The target is an antibiotic biosynthesis monooxygenase from Pseudomonadota: MKEVSAVAITLAKPGFEDKVGIALEALIAPTRQEKGMLQYEMHRDPKNPRSFVFIERWEDEEDFRVHCGSRHVEAYLKQTDGWIEHSVLYTLEKVA

The starting design was an 86-residue minibinder: RAWSYFDMFFLQALKRLDNSDKMSREELERLAKEIEDEFELFKKVQKRLLEENKDDKELVEEYKEQKKEVIILYKKAKEKAEKLLQ

Predicted starting complex, target first:
Amino acid sequence: MKEVSAVAITLAKPGFEDKVGIALEALIAPTRQEKGMLQYEMHRDPKNPRSFVFIERWEDEEDFRVHCGSRHVEAYLKQTDGWIEHSVLYTLEKVA
Amino acid sequence: RAWSYFDMFFLQALKRLDNSDKMSREELERLAKEIEDEFELFKKVQKRLLEENKDDKELVEEYKEQKKEVIILYKKAKEKAEKLLQ
């Protein structure tokens, strides 16, 4: 099975950046307990504090997709409905 | 309401099929394969989510409702892709 690399970028609406940051941070502990989690690191742009970036690696695509439908991700999506301006997910193949 | 990952995949596939006049036959064939592969993956994923959360009856029902939505979207995307490839 082939490793999955992913980059998830979330831009909070103005005024929601701290709430979004707290909601995103709550994903860390439960995600690290998931089967196939290799790397799951949350970043915030210090020059644009509304912008958050997750750098991720998963053992395979099935494990990554289970994460995407997990209880904690579903809860995050419900909690943050209306707080997010823009969200992008890059599912990547490592070249080098 | 926020859409699940699989809902978004099939909704996006339907939008691409709606603009199929801008796709080569090779691109359309590749999309049709992606639709089938993604649904097979969804079935495996859904089984694992149900097993892992079997004691959470509310969440199990949410996953079952999600499955109904995904099946509807998948069937629409599959039918449209097959018709365009005739």

The site was a mostly helical stretch of the target, running from an acidic patch (Glu61, Glu62 and Asp63) past Arg65 and a small nonpolar surface at Val66 and Gly69 to the basic Arg71 and Lys78. All three binder helices reached it. The structures and binding effects described here were all computed, not measured.

## Round 1: L41F/R48Q

On the binder's second helix, Leu41 lay against target Glu61, Glu62 and Arg65, while Arg48 touched target Val66 and formed salt bridges with Glu62 and Asp63. With both replaced, predicted binding was far weaker than at the start. Gln48 kept only the Val66 contact, and Phe41 lost Glu62. The missing salt bridges are a likely cause, though the two edits cannot be separated.

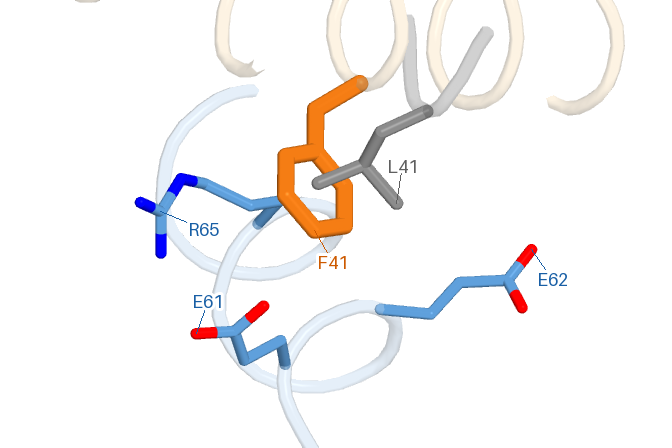
L41F, with the old side chain in gray, the new one in orange, and target Glu61, Glu62 and Arg65 in blue. Throughout, dashed lines are the polar contacts of just the one model drawn; the text goes by what most predictions agree on, which may be fewer bonds.

## Round 2: L49I

Binder Leu49, on the same helix, covered target Val66 and Gly69. Exchanging it for its isomer gave a large predicted loss against the starting design. Ile49 reached the same two residues, so the contacts do not explain the result. Perhaps a side chain that branches next to the backbone fits this surface less well.

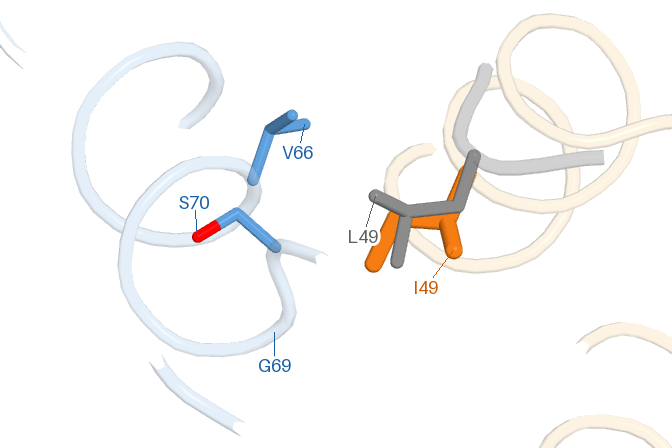
L49I beside target Val66, Gly69 and Ser70.

## Round 3: Y5D/V45Y

Tyr5, on the binder's first helix, hydrogen-bonded to target Arg65 and also touched Cys68 and Leu89. Binder Val45 sat against target Arg65 and Val66. The pair of edits was computed to be highly unfavorable, and the variant could not be placed reliably on the target. Removing one ring may have cost packing, and adding another may have crowded the interface.

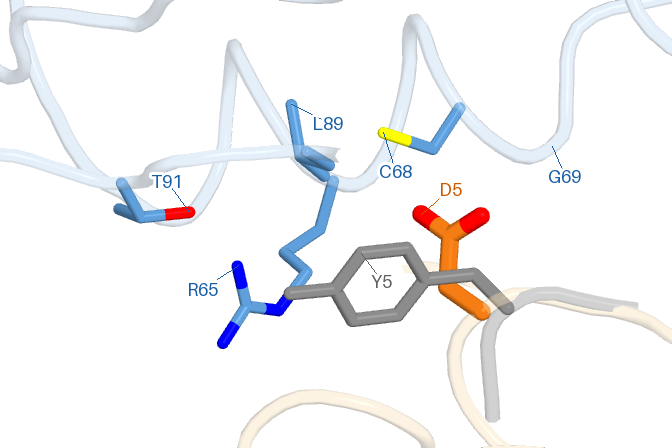
Y5D laid onto the earlier design's pose, with target Arg65, Cys68, Gly69, Leu89 and Thr91.

## Round 4: E38D

Glu38, on the binder's second helix, formed a salt bridge with target Arg65 but lay near the like charge of target Glu61. The version with aspartate was predicted to bind better and became the best design so far. Asp38 showed the same attraction and the same repulsion, leaving no evident reason for the difference.

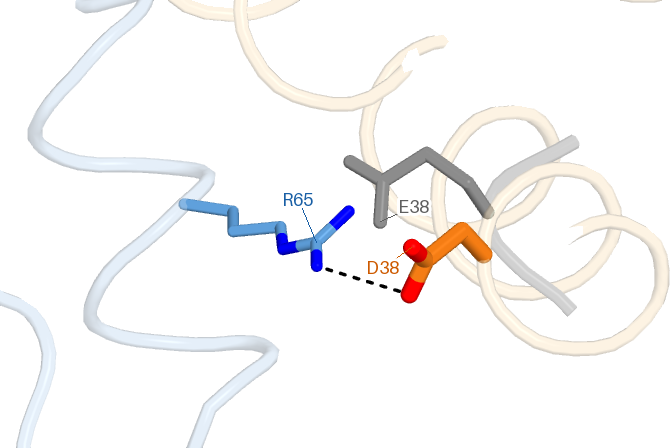
E38D next to target Arg65.

## Round 5: D38E/Y63Q

This round reversed the last edit and replaced Tyr63, on the binder's third helix, which rested on target Gly69 and hydrogen-bonded to its backbone. Predicted binding was weaker, so Asp38 and Tyr63 stayed. Glu38 still paired with target Arg65, but Gln63 only grazed Gly69, and binder Asp56 lost its salt bridge to target Arg71. Either edit could have contributed.

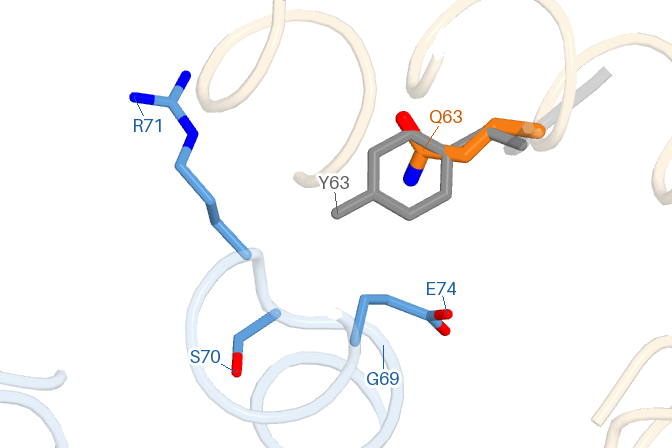
Y63Q with target Gly69, Ser70, Arg71 and Glu74.

## Round 6: W3K/N53Y

Binder Trp3, in the opening loop, had no lasting contact with the target, and Asn53, late in the second helix, only brushed target Arg71. The result was a predicted gain, and both edits were carried forward. Tyr53 lay against target Ser70 and Arg71 and hydrogen-bonded to the Arg71 backbone, whereas Lys3 found no steady partner. The longer reach of tyrosine is a plausible explanation, although it was not tested alone.

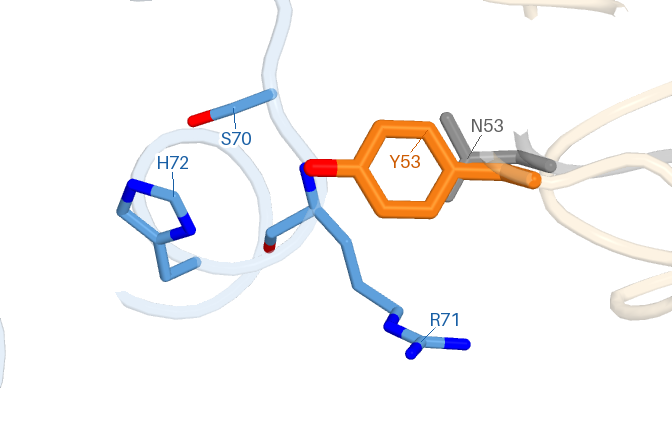
N53Y alongside target Ser70, Arg71 and His72.

## Round 7: L49Q

Glutamine replaced binder Leu49 over target Val66 and Gly69. This variant was predicted to bind far worse than the best design so far. Gln49 hydrogen-bonded to the backbone of both residues but no longer packed against Val66. The new bonds probably could not repay the cost of stripping water from an amide. Taken with the isoleucine result, this suggests that both shape and nonpolar character matter here.

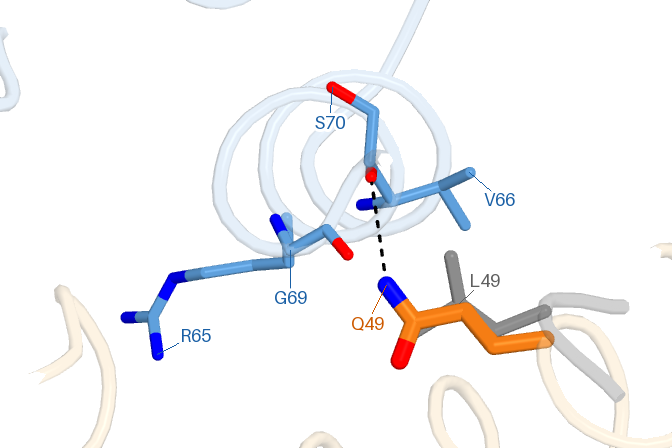
L49Q among target Arg65, Val66, Gly69 and Ser70.

## Round 8: F6D/R48H

Phe6, on the binder's first helix, leaned on target Arg65, and binder Arg48 bridged target Glu62 and Asp63. Changing the two was computed to be unfavorable. Asp6 gained a salt bridge to Arg65, but His48 touched only target Val66. Histidine is short and mostly uncharged, and the new ion pair apparently did not make up for the two that were lost.

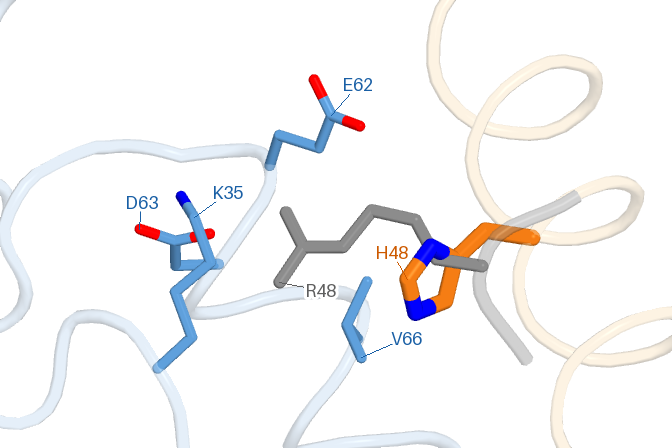
R48H with target Lys35, Glu62, Asp63 and Val66.

## Round 9: R16K/L41W

Arg16, on the binder's first helix, made no steady target contact, while binder Leu41 at this stage touched target Glu61 and Glu62. Predicted binding was essentially unchanged, and neither edit was kept. Lys16 stayed out of the interface, and Trp41 added target Arg65 to the leucine's contacts. Position 41 seems to have room for a large ring, which argues against bulk alone as the problem in round 1.

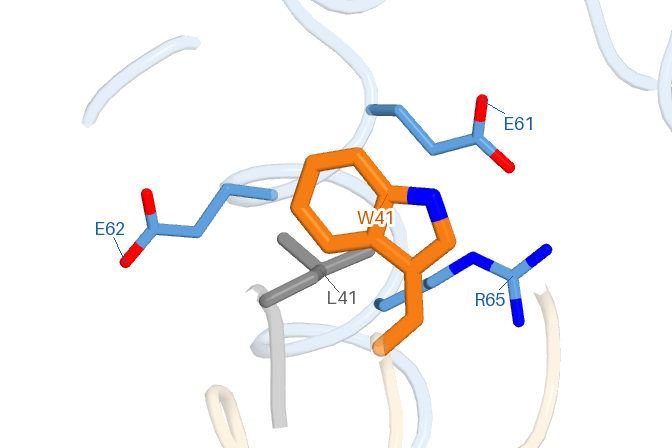
L41W beside target Glu61, Glu62 and Arg65.

## Round 10: D38E/V45A

In the best design so far, binder Asp38 no longer held a steady contact, and Val45 pressed against target Glu62, Arg65 and Val66. The double edit was computed to be favorable and was carried forward. Glu38 lay along Arg65 and formed a salt bridge with it, while Ala45 still touched Arg65 and Val66. A smaller residue at 45 may have let the helix settle so that the longer acid could engage, but neither edit was isolated in this background.

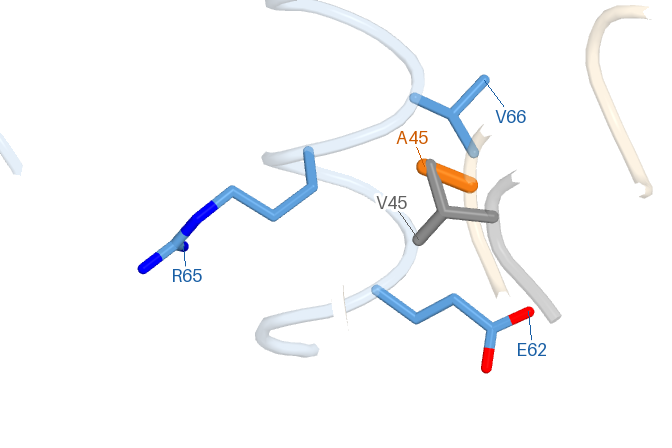
V45A facing target Glu62, Arg65 and Val66.

## Round 11: K15D

This edit reversed the charge of Lys15, a first-helix binder residue with no regular partner on the target. It made little difference to predicted binding and was not retained. Asp15 had no partner either, which probably explains the indifference.

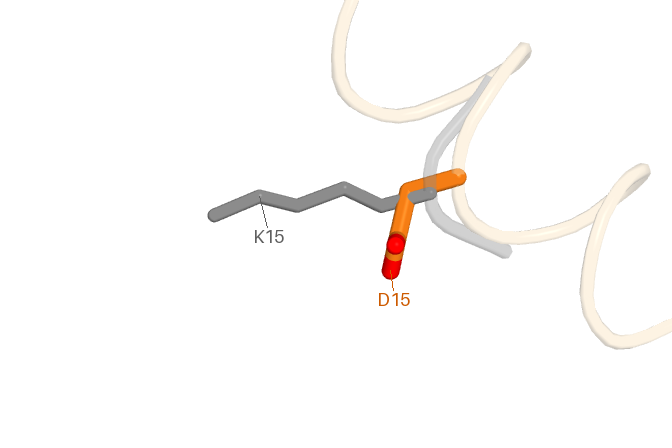
K15D, with no target residue near enough to be drawn.

## Round 12: M8L/R48K

Met8, on the binder's first helix, touched target Leu77, and binder Arg48 held its two salt bridges. Conservative edits at both brought a predicted loss. Leu8 contacted target Ser87 instead, and Lys48 paired with target Glu62 but not Asp63. Lysine's single amino group may be unable to span two acids as arginine's broad guanidinium does, though the change at 8 could also matter.

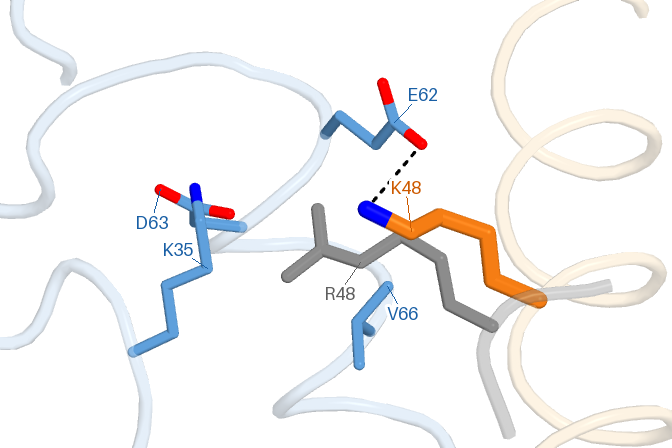
R48K near target Lys35, Glu62, Asp63 and Val66.

## Round 13: Y53F/E62S

Binder Tyr53 hydrogen-bonded to the backbone of target Arg71, and the binder's own Glu62, on the third helix, paired with target Lys78. The edited design was predicted to bind worse. Phe53 still lay on Arg71 but lacked the hydroxyl for the hydrogen bond, and Ser62 merely skimmed target Glu74. Each edit removed a polar link, so the cost may have been shared.

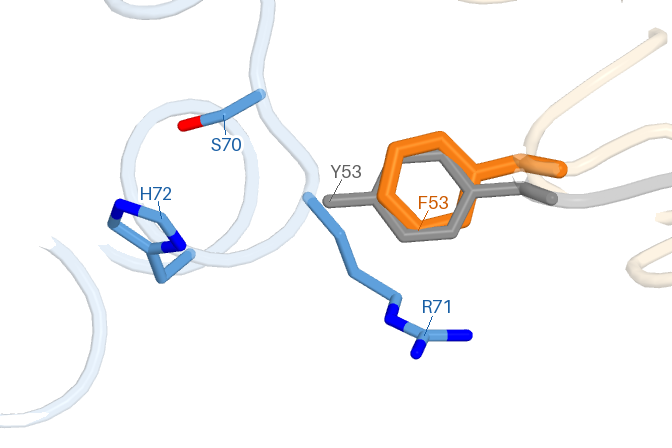
Y53F with target Ser70, Arg71 and His72.

## Round 14: D37E

Binder Asp37, on the second helix, had no persistent contact with the target. Lengthening it by one carbon was computed to be about neutral, and the aspartate stayed. Glu37 did not engage the target either, unlike its neighbor at 38.

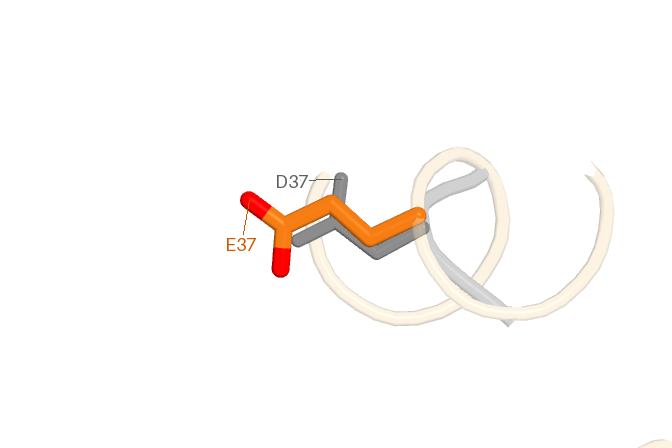
D37E, with no target residue within drawing range.

## Round 15: F6Y/L59S

Binder Phe6 rested on target Arg65, and Leu59, on the binder's third helix, rested on target Arg71. With the two edits, predicted binding weakened. Tyr6 hydrogen-bonded to the Arg65 backbone and Ser59 to Arg71, but the surrounding network shifted. Binder Tyr53 and Asp56 lost their polar links to Arg71, and binder Glu62 left target Lys78 for Arg71. That rearrangement may have outweighed the added bonds.

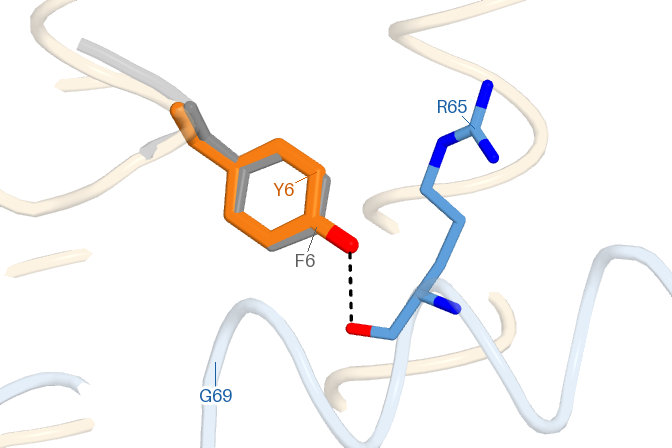
F6Y next to target Arg65 and Gly69.

## Round 16: F6Q/L41K

Binder Phe6 and Leu41 both flanked target Arg65, with the leucine also touching target Glu61. Making both polar produced a large predicted loss. Lys41 formed a salt bridge with Glu61 but brought positive charge close to Arg65. Gln6 hardly reached that arginine, and binder Tyr5 stopped packing against it. The likely trouble was that Arg65 traded nonpolar cover for a repulsive neighbor.

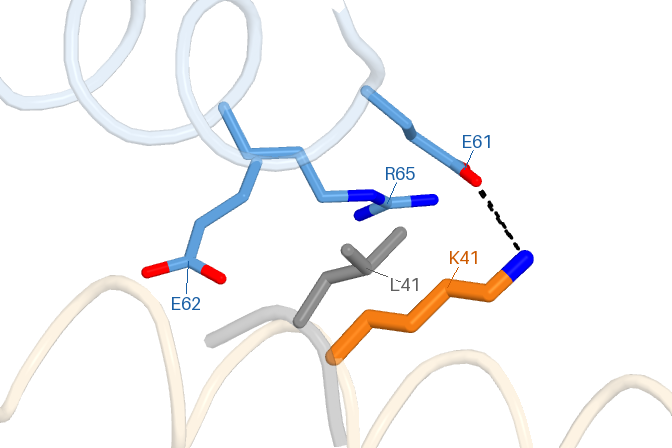
L41K among target Glu61, Glu62 and Arg65.

## Round 17: R48H/Y63H

Histidines replaced binder Arg48, the partner of target Glu62 and Asp63, and binder Tyr63, which by now hydrogen-bonded to the backbone of target Gly69 and Arg71. The combination was computed to be strongly unfavorable. His48 again kept only target Val66. His63 held the Gly69 bond and touched target Glu74, but lost the bond to Arg71. As in round 8, the missing salt bridges probably contributed.

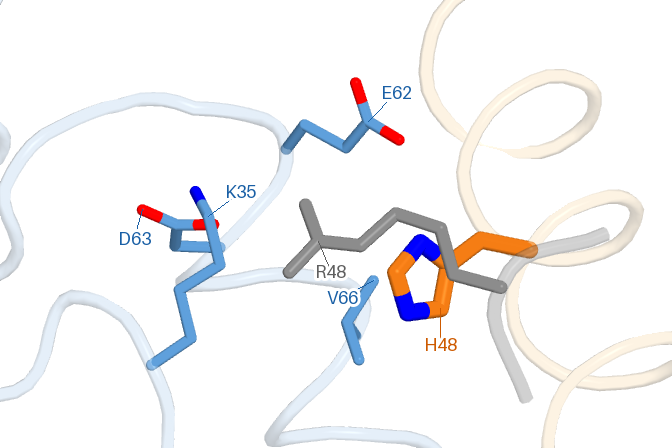
R48H alongside target Lys35, Glu62, Asp63 and Val66.

## Round 18: F6W/L49P

These edits changed binder Phe6, on target Arg65, and binder Leu49, on target Val66 and Gly69. Predicted binding was much weaker. Trp6 reached both Arg65 and Gly69, but Pro49 scarcely met Val66, and the adjacent binder Arg48 lost its salt bridge to target Glu62. Proline cannot donate a backbone hydrogen bond and may have distorted the helix, although a cost from the tryptophan cannot be excluded.

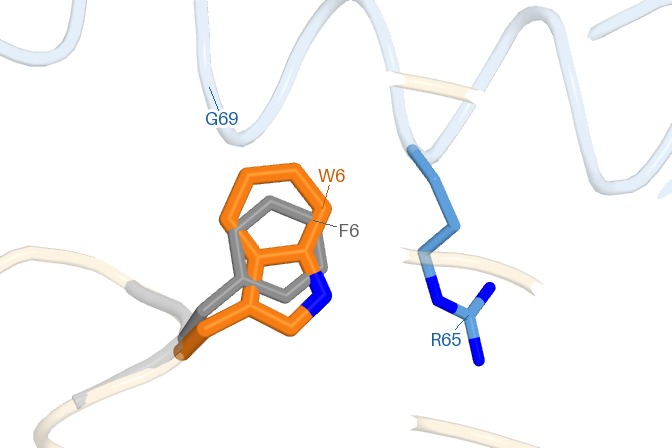
F6W with target Arg65 and Gly69.

## Round 19: Q66M

Gln66, on the binder's third helix, hydrogen-bonded to target Glu74. Methionine left predicted binding about where it was and was not adopted. Met66 made only glancing contact with Glu74, while binder Tyr63 gained a hydrogen bond to the backbone of target Ser70. The original bond may have been worth little, or the new one may have offset its loss.

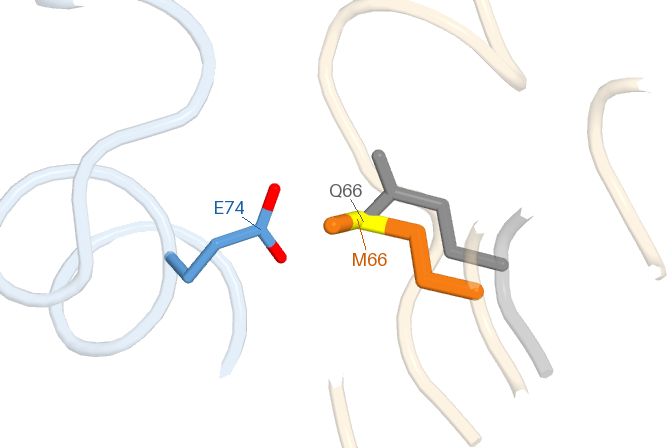
Q66M beside target Glu74.

## The final design and what the target wants

The best design overall came from round 10 and was predicted to bind far better than the start. It carried W3K/V45A/N53Y, with position 38 back at glutamate: RAKSYFDMFFLQALKRLDNSDKMSREELERLAKEIEDEFELFKKAQKRLLEEYKDDKELVEEYKEQKKEVIILYKKAKEKAEKLLQ

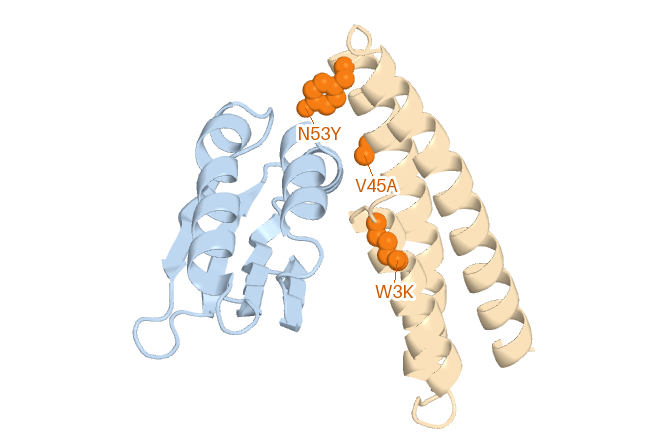
The final complex, with the target in pale blue, the binder in pale orange and the side chains that differ from the start as orange spheres.

The predictions favor a binder whose second helix carries the center of the interface. It wants arginine at 48 to span target Glu62 and Asp63, and leucine at 49 to cover target Val66 and Gly69. The case for Leu49 is the most direct, since two single edits there each gave a large predicted loss. Every replacement of Arg48 also fared worse, though always alongside another edit.

Around target Arg65, the predictions favor aromatic residues at binder positions 5 and 6, an acid at 38, a nonpolar residue at 41 and a small one at 45. At the other end of the site, they favor binder tyrosines at 53 and 63 that hydrogen-bond to the target backbone, binder Asp56 and Leu59 against target Arg71, and binder Glu62 opposite target Lys78. The edits tried at binder positions 15, 16, 37 and 66 mattered little.

The changes to avoid in the binder appear to be isoleucine, glutamine or proline at 49, a shorter side chain at 48, and positive charge or lost nonpolar cover beside target Arg65. An added hydrogen bond or salt bridge did not improve predicted binding in the variants that gave up these central contacts.